# Shaping a Minibinder Against an Actinomycete DNA-Binding Protein

The starting design is a helical minibinder of 86 residues, set against a DNA-binding protein from Actinomycetes, or possibly one domain of it. All structures and outcomes here are computed predictions, and none has been confirmed by experiment.

Target sequence: MTLEELLALPPTVNVTTAARALGIGVHKAYSLIKTGSFPVQTLTLGSTVKIPTAALWRVLGVTPPAQ

Starting design: SLREEVKEILRRLSLKEKREILKKTSRILEESDDEQKIAAEEIAKEMYKNPILKEAFELIKNNSSKDPFDIILDISLILEELIEEQ

The two are predicted to dock like this:
Amino acid sequence: MTLEELLALPPTVNVTTAARALGIGVHKAYSLIKTGSFPVQTLTLGSTVKIPTAALWRVLGVTPPAQ
Amino acid sequence: SLREEVKEILRRLSLKEKREILKKTSRILEESDDEQKIAAEEIAKEMYKNPILKEAFELIKNNSSKDPFDIILDISLILEELIEEQ
């Protein structure tokens, strides 16, 4: 994932997208979420998990786009 | 242990087979927008096409209380470990 793609992400992303941004496999990402070791805030929404893009940027050290 | 028994079953898969099923599981997860129930149904169908994967899946299913998504996750993580060893 390029920096341009990362900055263009919607306000929340799924686990697959967050895993790609973090450079880890999706199965590893799910394992970390289940064990409470995932480095980014998660939102559990029924049967799915979403990750706030701003939290993802913070962990990656990316400066949010100026308004 | 159950995990080691499952790992020995999965070791019988070729490297190509291990990589192919992991690729399919990742694609199904992405296409289902990570809806775990939907993804688990589709991935289990793919795993059941291979007798070795079916044997591993059923061993976990019959010896634990894990739901299908957790079974698939366990199998996928063991496959990644096995590929890394090769």

The binder's second, third and fifth helices gather around a target helix that presents His27, Tyr30 and Lys34. The start of the third helix and the loop before it also reach target Asn14, Val15, Thr16 and Ser47. Mutations are always in the binder, and each mutant is built on and compared with the incumbent, the best design so far.

## 1. Positions 26, 29 and 34

Tyrosine goes in place of Ser26, and threonine in place of both Leu29 and Asp34. Ser26 grazes target Val26 and His27, Leu29 rests against target Val26 and Tyr30, and Asp34 hydrogen-bonds to target Val15, Thr16 and Tyr30.

The mutant is predicted to bind worse. It has no reliable pose, so the loss of leucine's packing and of aspartate's hydrogen bonds are only possible causes.

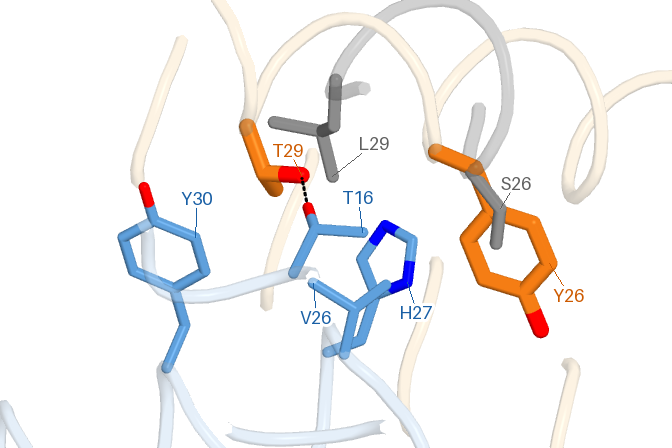
Threonine in place of Leu29 and tyrosine in place of Ser26, with target Thr16, Val26, His27 and Tyr30 (old side chains gray, new ones orange, target residues blue). Each close-up shows one of several predicted models, with close polar atoms joined by dashes; only those that persist from model to model count as bonds in the text.

## 2. Positions 25, 34 and 76

Here arginine stands in place of Thr25, histidine in place of Asp34 and tyrosine in place of Ser76. Thr25 hydrogen-bonds to target His27, Ser76 lies against the same residue, and Asp34 makes the bonds just described.

Predicted binding is again worse, and the binder's placement is uncertain. Three larger side chains may crowd the interface.

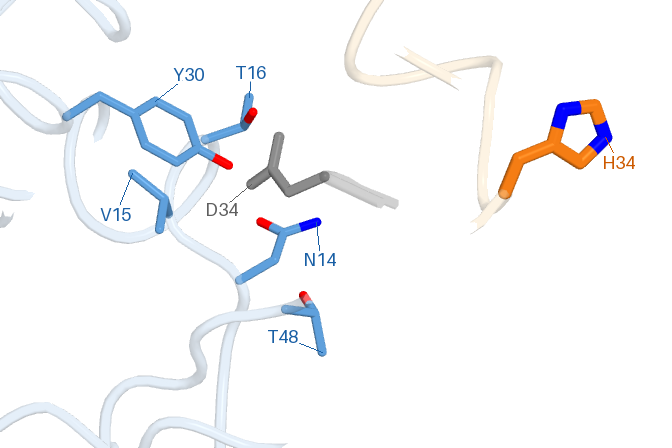
Histidine in place of Asp34, overlaid on the earlier pose, with target Asn14, Val15, Thr16, Tyr30 and Thr48.

## 3. Positions 25 and 36

This mutant has serine in place of Thr25, the hydrogen-bond partner of target His27, and lysine in place of Gln36, which leans on target Tyr30.

It is predicted to bind far better and becomes the incumbent. Both new residues keep the old contacts, which leaves the gain unexplained. Lysine's long chain and positive charge may suit an aromatic ring, but either mutation could be responsible.

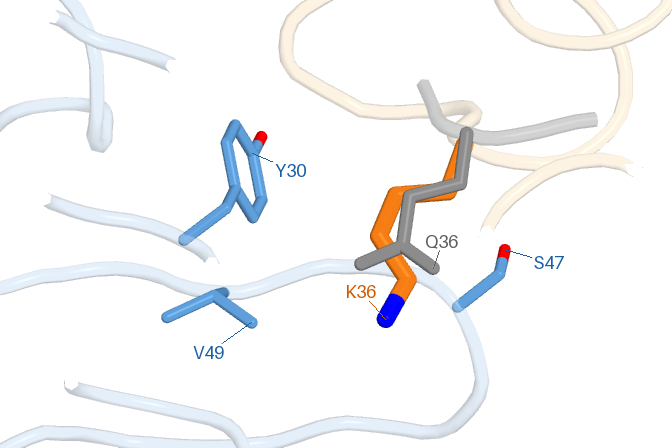
Lysine in place of Gln36, with target Tyr30, Ser47 and Val49.

## 4. Positions 30 and 36

Threonine in place of Glu30 accompanies histidine in place of Lys36. The old residues touch target Thr16 and Tyr30, respectively.

Together they are predicted to make binding worse. Threonine still meets target Thr16, but histidine leaves target Tyr30 and only brushes target Ser47. Losing the ring contact is a plausible cost.

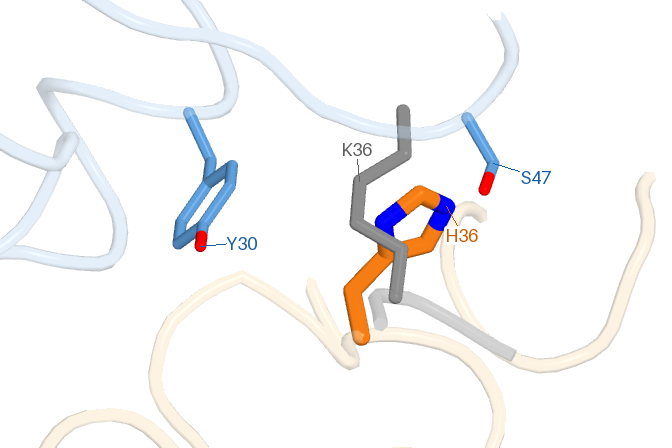
Histidine in place of Lys36, with target Tyr30 and Ser47.

## 5. Positions 35 and 36

Glutamine goes in place of both Glu35, which skims target Ser47 and Thr48, and Lys36, which lies against target Tyr30.

The prediction is for far worse binding, without a dependable pose. Restoring the original residue at position 36 may undo the earlier gain, although removing Glu35's charge could also matter.

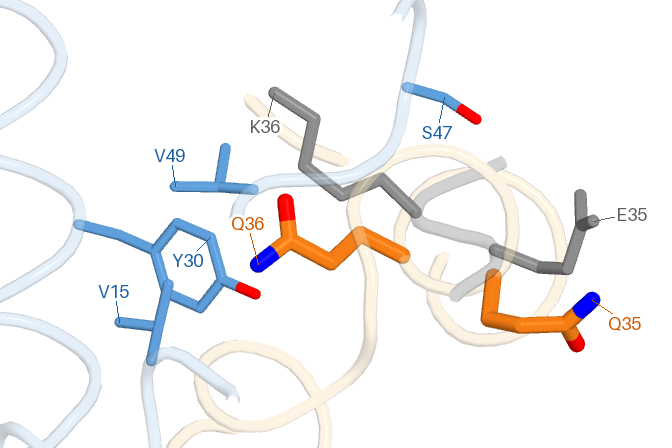
Glutamine in place of Lys36 and Glu35, overlaid on the earlier pose, with target Val15, Tyr30, Ser47 and Val49.

## 6. Positions 29, 76 and 77

The mutations are isoleucine in place of Leu29, glycine in place of Ser76 and valine in place of Leu77. Leu29 contacts target Val26 and Tyr30, while the other two meet target His27.

Predicted to bind better, this mutant takes over as incumbent. Ile29 keeps both partners and adds target His27, Gly76 nearly loses touch with that histidine, and Val77 reaches both it and target Lys28. The three together may fit more comfortably around the histidine.

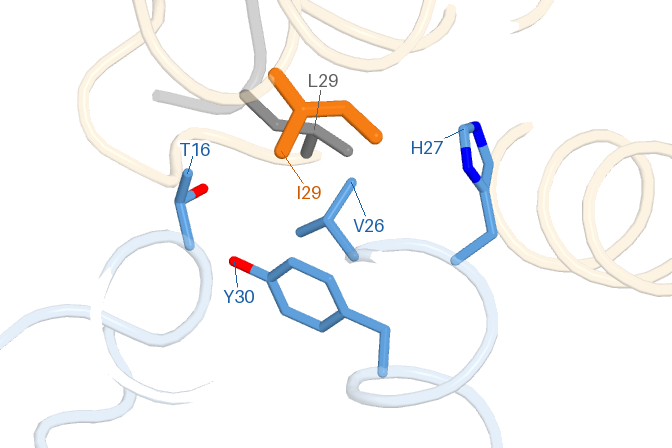
Isoleucine in place of Leu29, with target Thr16, Val26, His27 and Tyr30.

## 7. Positions 25 and 73

Asparagine appears in place of Ser25, which hydrogen-bonds to target His27, and tyrosine in place of Leu73, which nestles against target His27 and Tyr30.

This mutant is predicted to bind far worse and cannot be placed with confidence. Perhaps there is too little room for larger side chains beside those two rings.

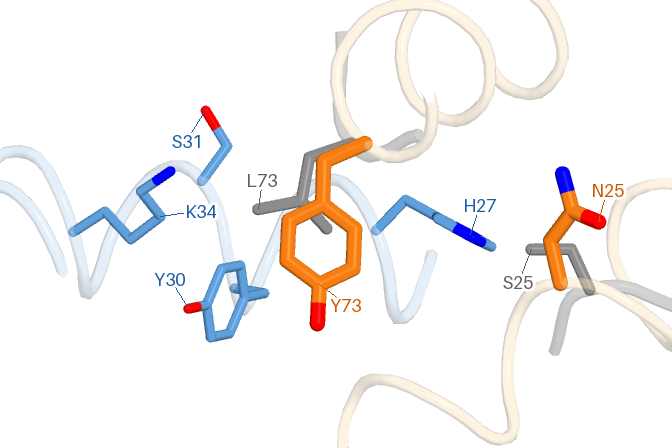
Tyrosine in place of Leu73 and asparagine in place of Ser25, with target His27, Tyr30, Ser31 and Lys34.

## 8. Positions 30, 36 and 80

Next come aspartate in place of Glu30, asparagine in place of Lys36 and alanine in place of Glu80. Glu30 touches target Thr16, Lys36 meets target Tyr30, and Glu80 skirts target Gly25 through Lys28.

Binding is predicted to be far worse. Asp30 keeps its contact and Asn36 even adds a hydrogen bond to target Tyr30, while Ala80 has no lasting partner. Shorter reach or lost charges may outweigh the new bond.

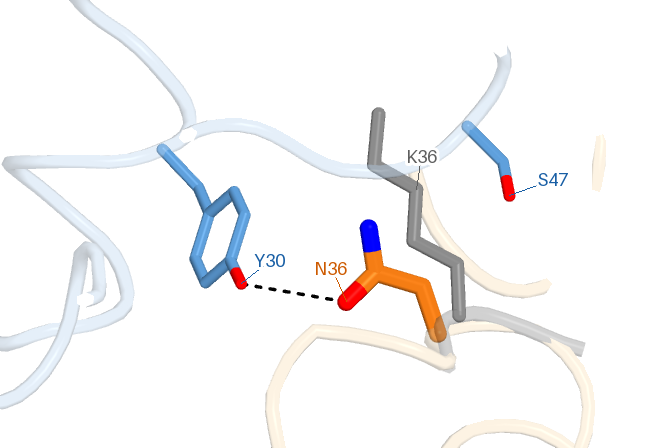
Asparagine in place of Lys36, with target Tyr30 and Ser47.

## 9. Positions 22, 29 and 77

Valine goes in place of Leu22 and Ile29, and leucine in place of Val77. All three old residues touch target His27, Leu22 only faintly. Ile29 also meets target Val26 and Tyr30, and Val77 meets target Lys28.

The result is far worse predicted binding. Val29 loses target His27, Val22 still only grazes it, and Leu77 adds target Ser31. Thinner packing at position 29 may contribute, but the pose shifts and other contacts change too.

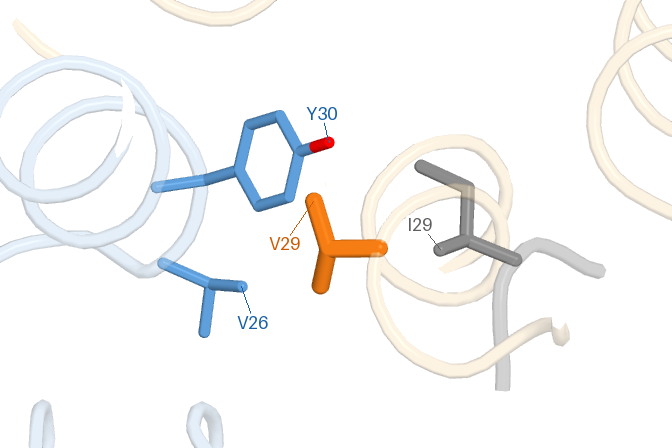
Valine in place of Ile29, with target Val26 and Tyr30 and the old binder overlaid on the new pose.

## 10. Positions 30, 36 and 80

This mutant carries asparagine in place of Glu30, threonine in place of Lys36 and tyrosine in place of Glu80. Their old partners are, in order, target Thr16, target Tyr30 and, loosely, target Gly25 through Lys28.

It is predicted to bind far worse, and no trustworthy pose emerges. Removing three long, charged side chains could be the cause, but their effects cannot be separated.

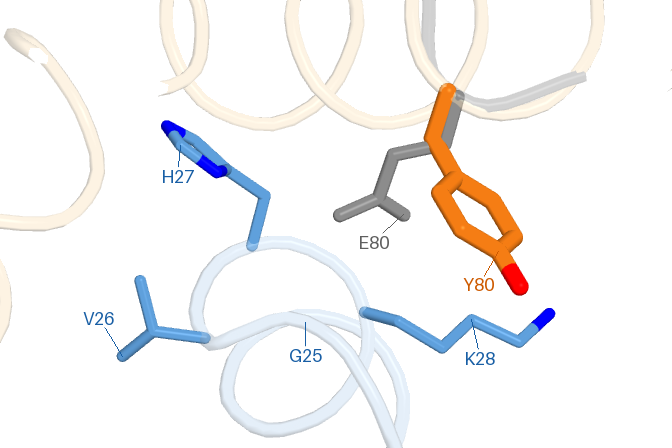
Tyrosine in place of Glu80, overlaid on the earlier pose, with target Gly25, Val26, His27 and Lys28.

## 11. Positions 30, 70 and 80

Asparagine in place of Glu30 now joins threonine in place of Asp70 and aspartate in place of Glu80. The glutamates sit as before, and Asp70 forms a salt bridge with target Lys34.

Far worse binding is predicted. Yet Asn30 hydrogen-bonds to target Val15 and Thr16, Thr70 hydrogen-bonds to target Lys34, and Asp80 brushes target Gly25 and His27. The lost salt bridge may cost more than the new bonds repay.

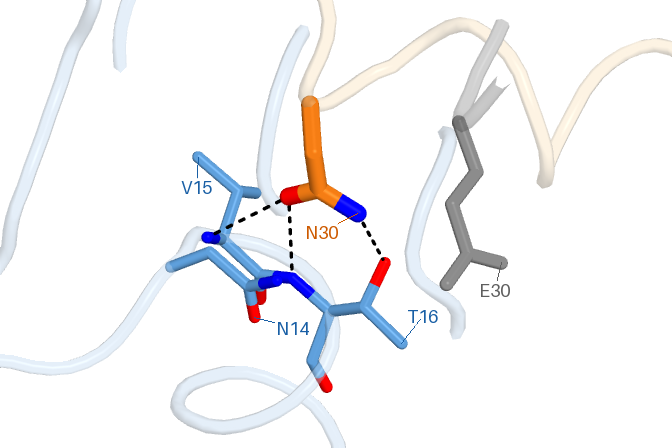
Asparagine in place of Glu30, with target Asn14, Val15 and Thr16 and the old binder overlaid on the new pose.

## 12. Positions 73, 74 and 76

The fifth helix receives histidine in place of Leu73, tyrosine in place of Asp74 and asparagine in place of Gly76. Leu73 contacts target His27 and Tyr30, Asp74 forms a salt bridge with target Lys34, and Gly76 grazes target His27.

The mutant is predicted to bind far worse. Its pose is uncertain, but giving up both a hydrophobic contact and a charge pair is a reasonable explanation.

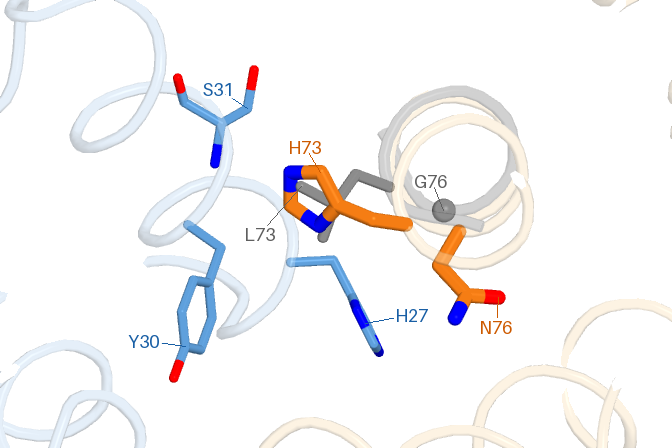
Histidine in place of Leu73 and asparagine in place of Gly76, with target His27, Tyr30 and Ser31.

## 13. Positions 4, 31 and 68

Lysine goes in place of Glu4, leucine in place of Glu31 and valine in place of Pro68. None of the old residues consistently touches the target.

This combination is predicted to bind better and becomes the incumbent. Of the new residues, only Leu31 makes even a faint contact, with target Ser47. Elsewhere, binder Leu22 and Ser25 settle against target His27, Ile29 trades that histidine for target Val15, and Glu30 and Asp70 each give up a packing contact. The benefit may be indirect, through the binder's shape or charge.

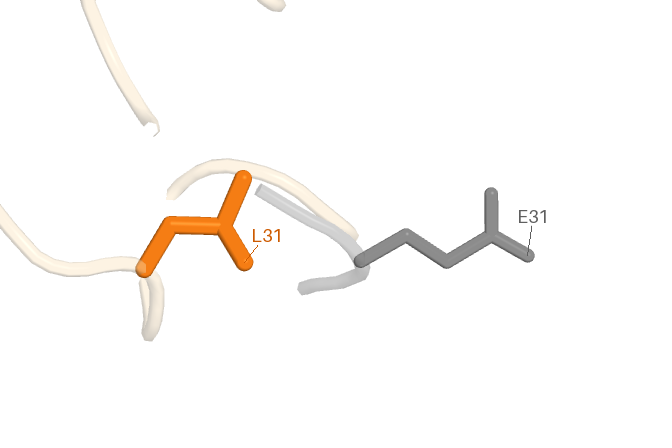
Leucine in place of Glu31, with the old binder overlaid on the new pose and no target residue near enough to draw.

## 14. Positions 36 and 69

Tyrosine in place of Lys36 is paired with leucine in place of Phe69. Both old residues lie against target Tyr30.

Predicted binding becomes far worse. Neither replacement holds a target contact, and the packing just gained by binder Leu22, Ser25 and Ile29 disappears. Uncovering the target tyrosine may loosen the wider interface.

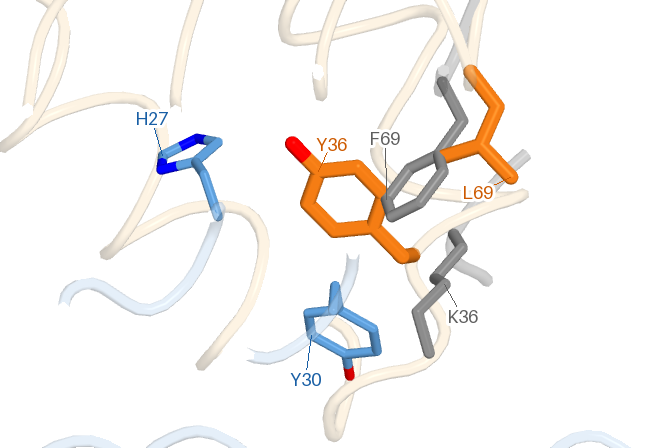
Tyrosine in place of Lys36 and leucine in place of Phe69, with target His27 and Tyr30 and the old binder overlaid on the new pose.

## 15. Positions 31, 70 and 76

The mutations are isoleucine in place of Leu31, lysine in place of Asp70 and proline in place of Gly76. Asp70 pairs with target Lys34, while Leu31 and Gly76 lightly touch target Ser47 and His27, respectively.

This mutant is predicted to bind far worse, with no reliable placement. The new lysine may repel target Lys34, and proline may distort the binder's fifth helix.

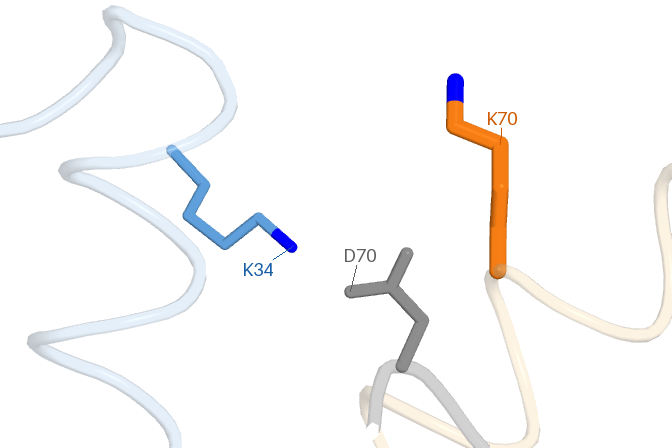
Lysine in place of Asp70, overlaid on the earlier pose, with target Lys34.

## 16. Positions 30, 32 and 69

Arginine stands in place of Glu30, lysine in place of Ser32 and alanine in place of Phe69. In this incumbent, Glu30 touches target Asn14 and hydrogen-bonds to target Val15 and Thr16. Ser32 skims target Ser47, and Phe69 meets target Tyr30.

The prediction is far worse binding. Lys32 rests against target Ser47, but Arg30 only grazes target Thr16 and Tyr30, and both Ala69 and binder Lys36 lose the tyrosine. Missing hydrogen bonds and a less covered ring probably both contribute.

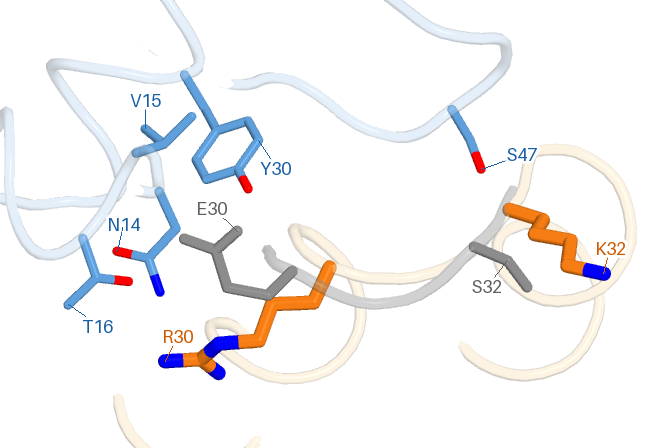
Arginine in place of Glu30 and lysine in place of Ser32, with target Asn14, Val15, Thr16, Tyr30 and Ser47.

## The final design

The best design is mutant 13, which also inherits the mutations of mutants 3 and 6. It is predicted to bind far better than the start, with a confidently modelled interface.

Final sequence: SLRKEVKEILRRLSLKEKREILKKSSRIIELSDDEKKIAAEEIAKEMYKNPILKEAFELIKNNSSKDVFDIILDIGVILEELIEEQ

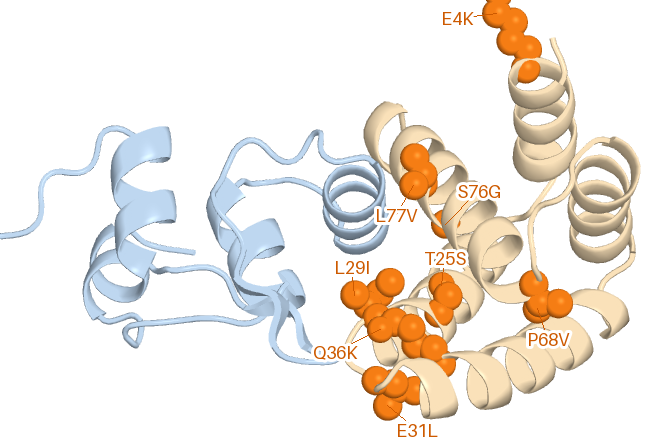
The whole final complex, with the target pale blue, the binder pale orange and side chains that differ from the start as orange spheres.

## What this target wants

The predictions favor a binder that closely surrounds target His27 and Tyr30. Because every mutant combines mutations, the preferences at single positions are inferences.

Around target His27, the favored binder has a small hydrogen-bonding Ser25, aliphatic Leu22, Leu73 and Val77, and a minimal Gly76. Its Glu80 is long enough to hydrogen-bond to the histidine and the neighboring target backbone. Target Tyr30 is best covered by the binder's branched Ile29, long and positive Lys36, aromatic Phe69 and hydrophobic Leu73.

Acidic binder residues are favored at the edges. Glu30 hydrogen-bonds to the backbone of target Val15 and Thr16, as binder Asp34 does in the starting design. Asp70 forms a salt bridge with target Lys34, and Asp33 rests against target Ser47.

The predictions argue against replacing binder Lys36, shrinking Phe69, shortening or neutralizing Glu30 and Glu80, and removing the negative charge facing target Lys34. They also disfavor bulkier residues at binder positions 25 and 76, polar rings at 73, and proline within the fifth helix.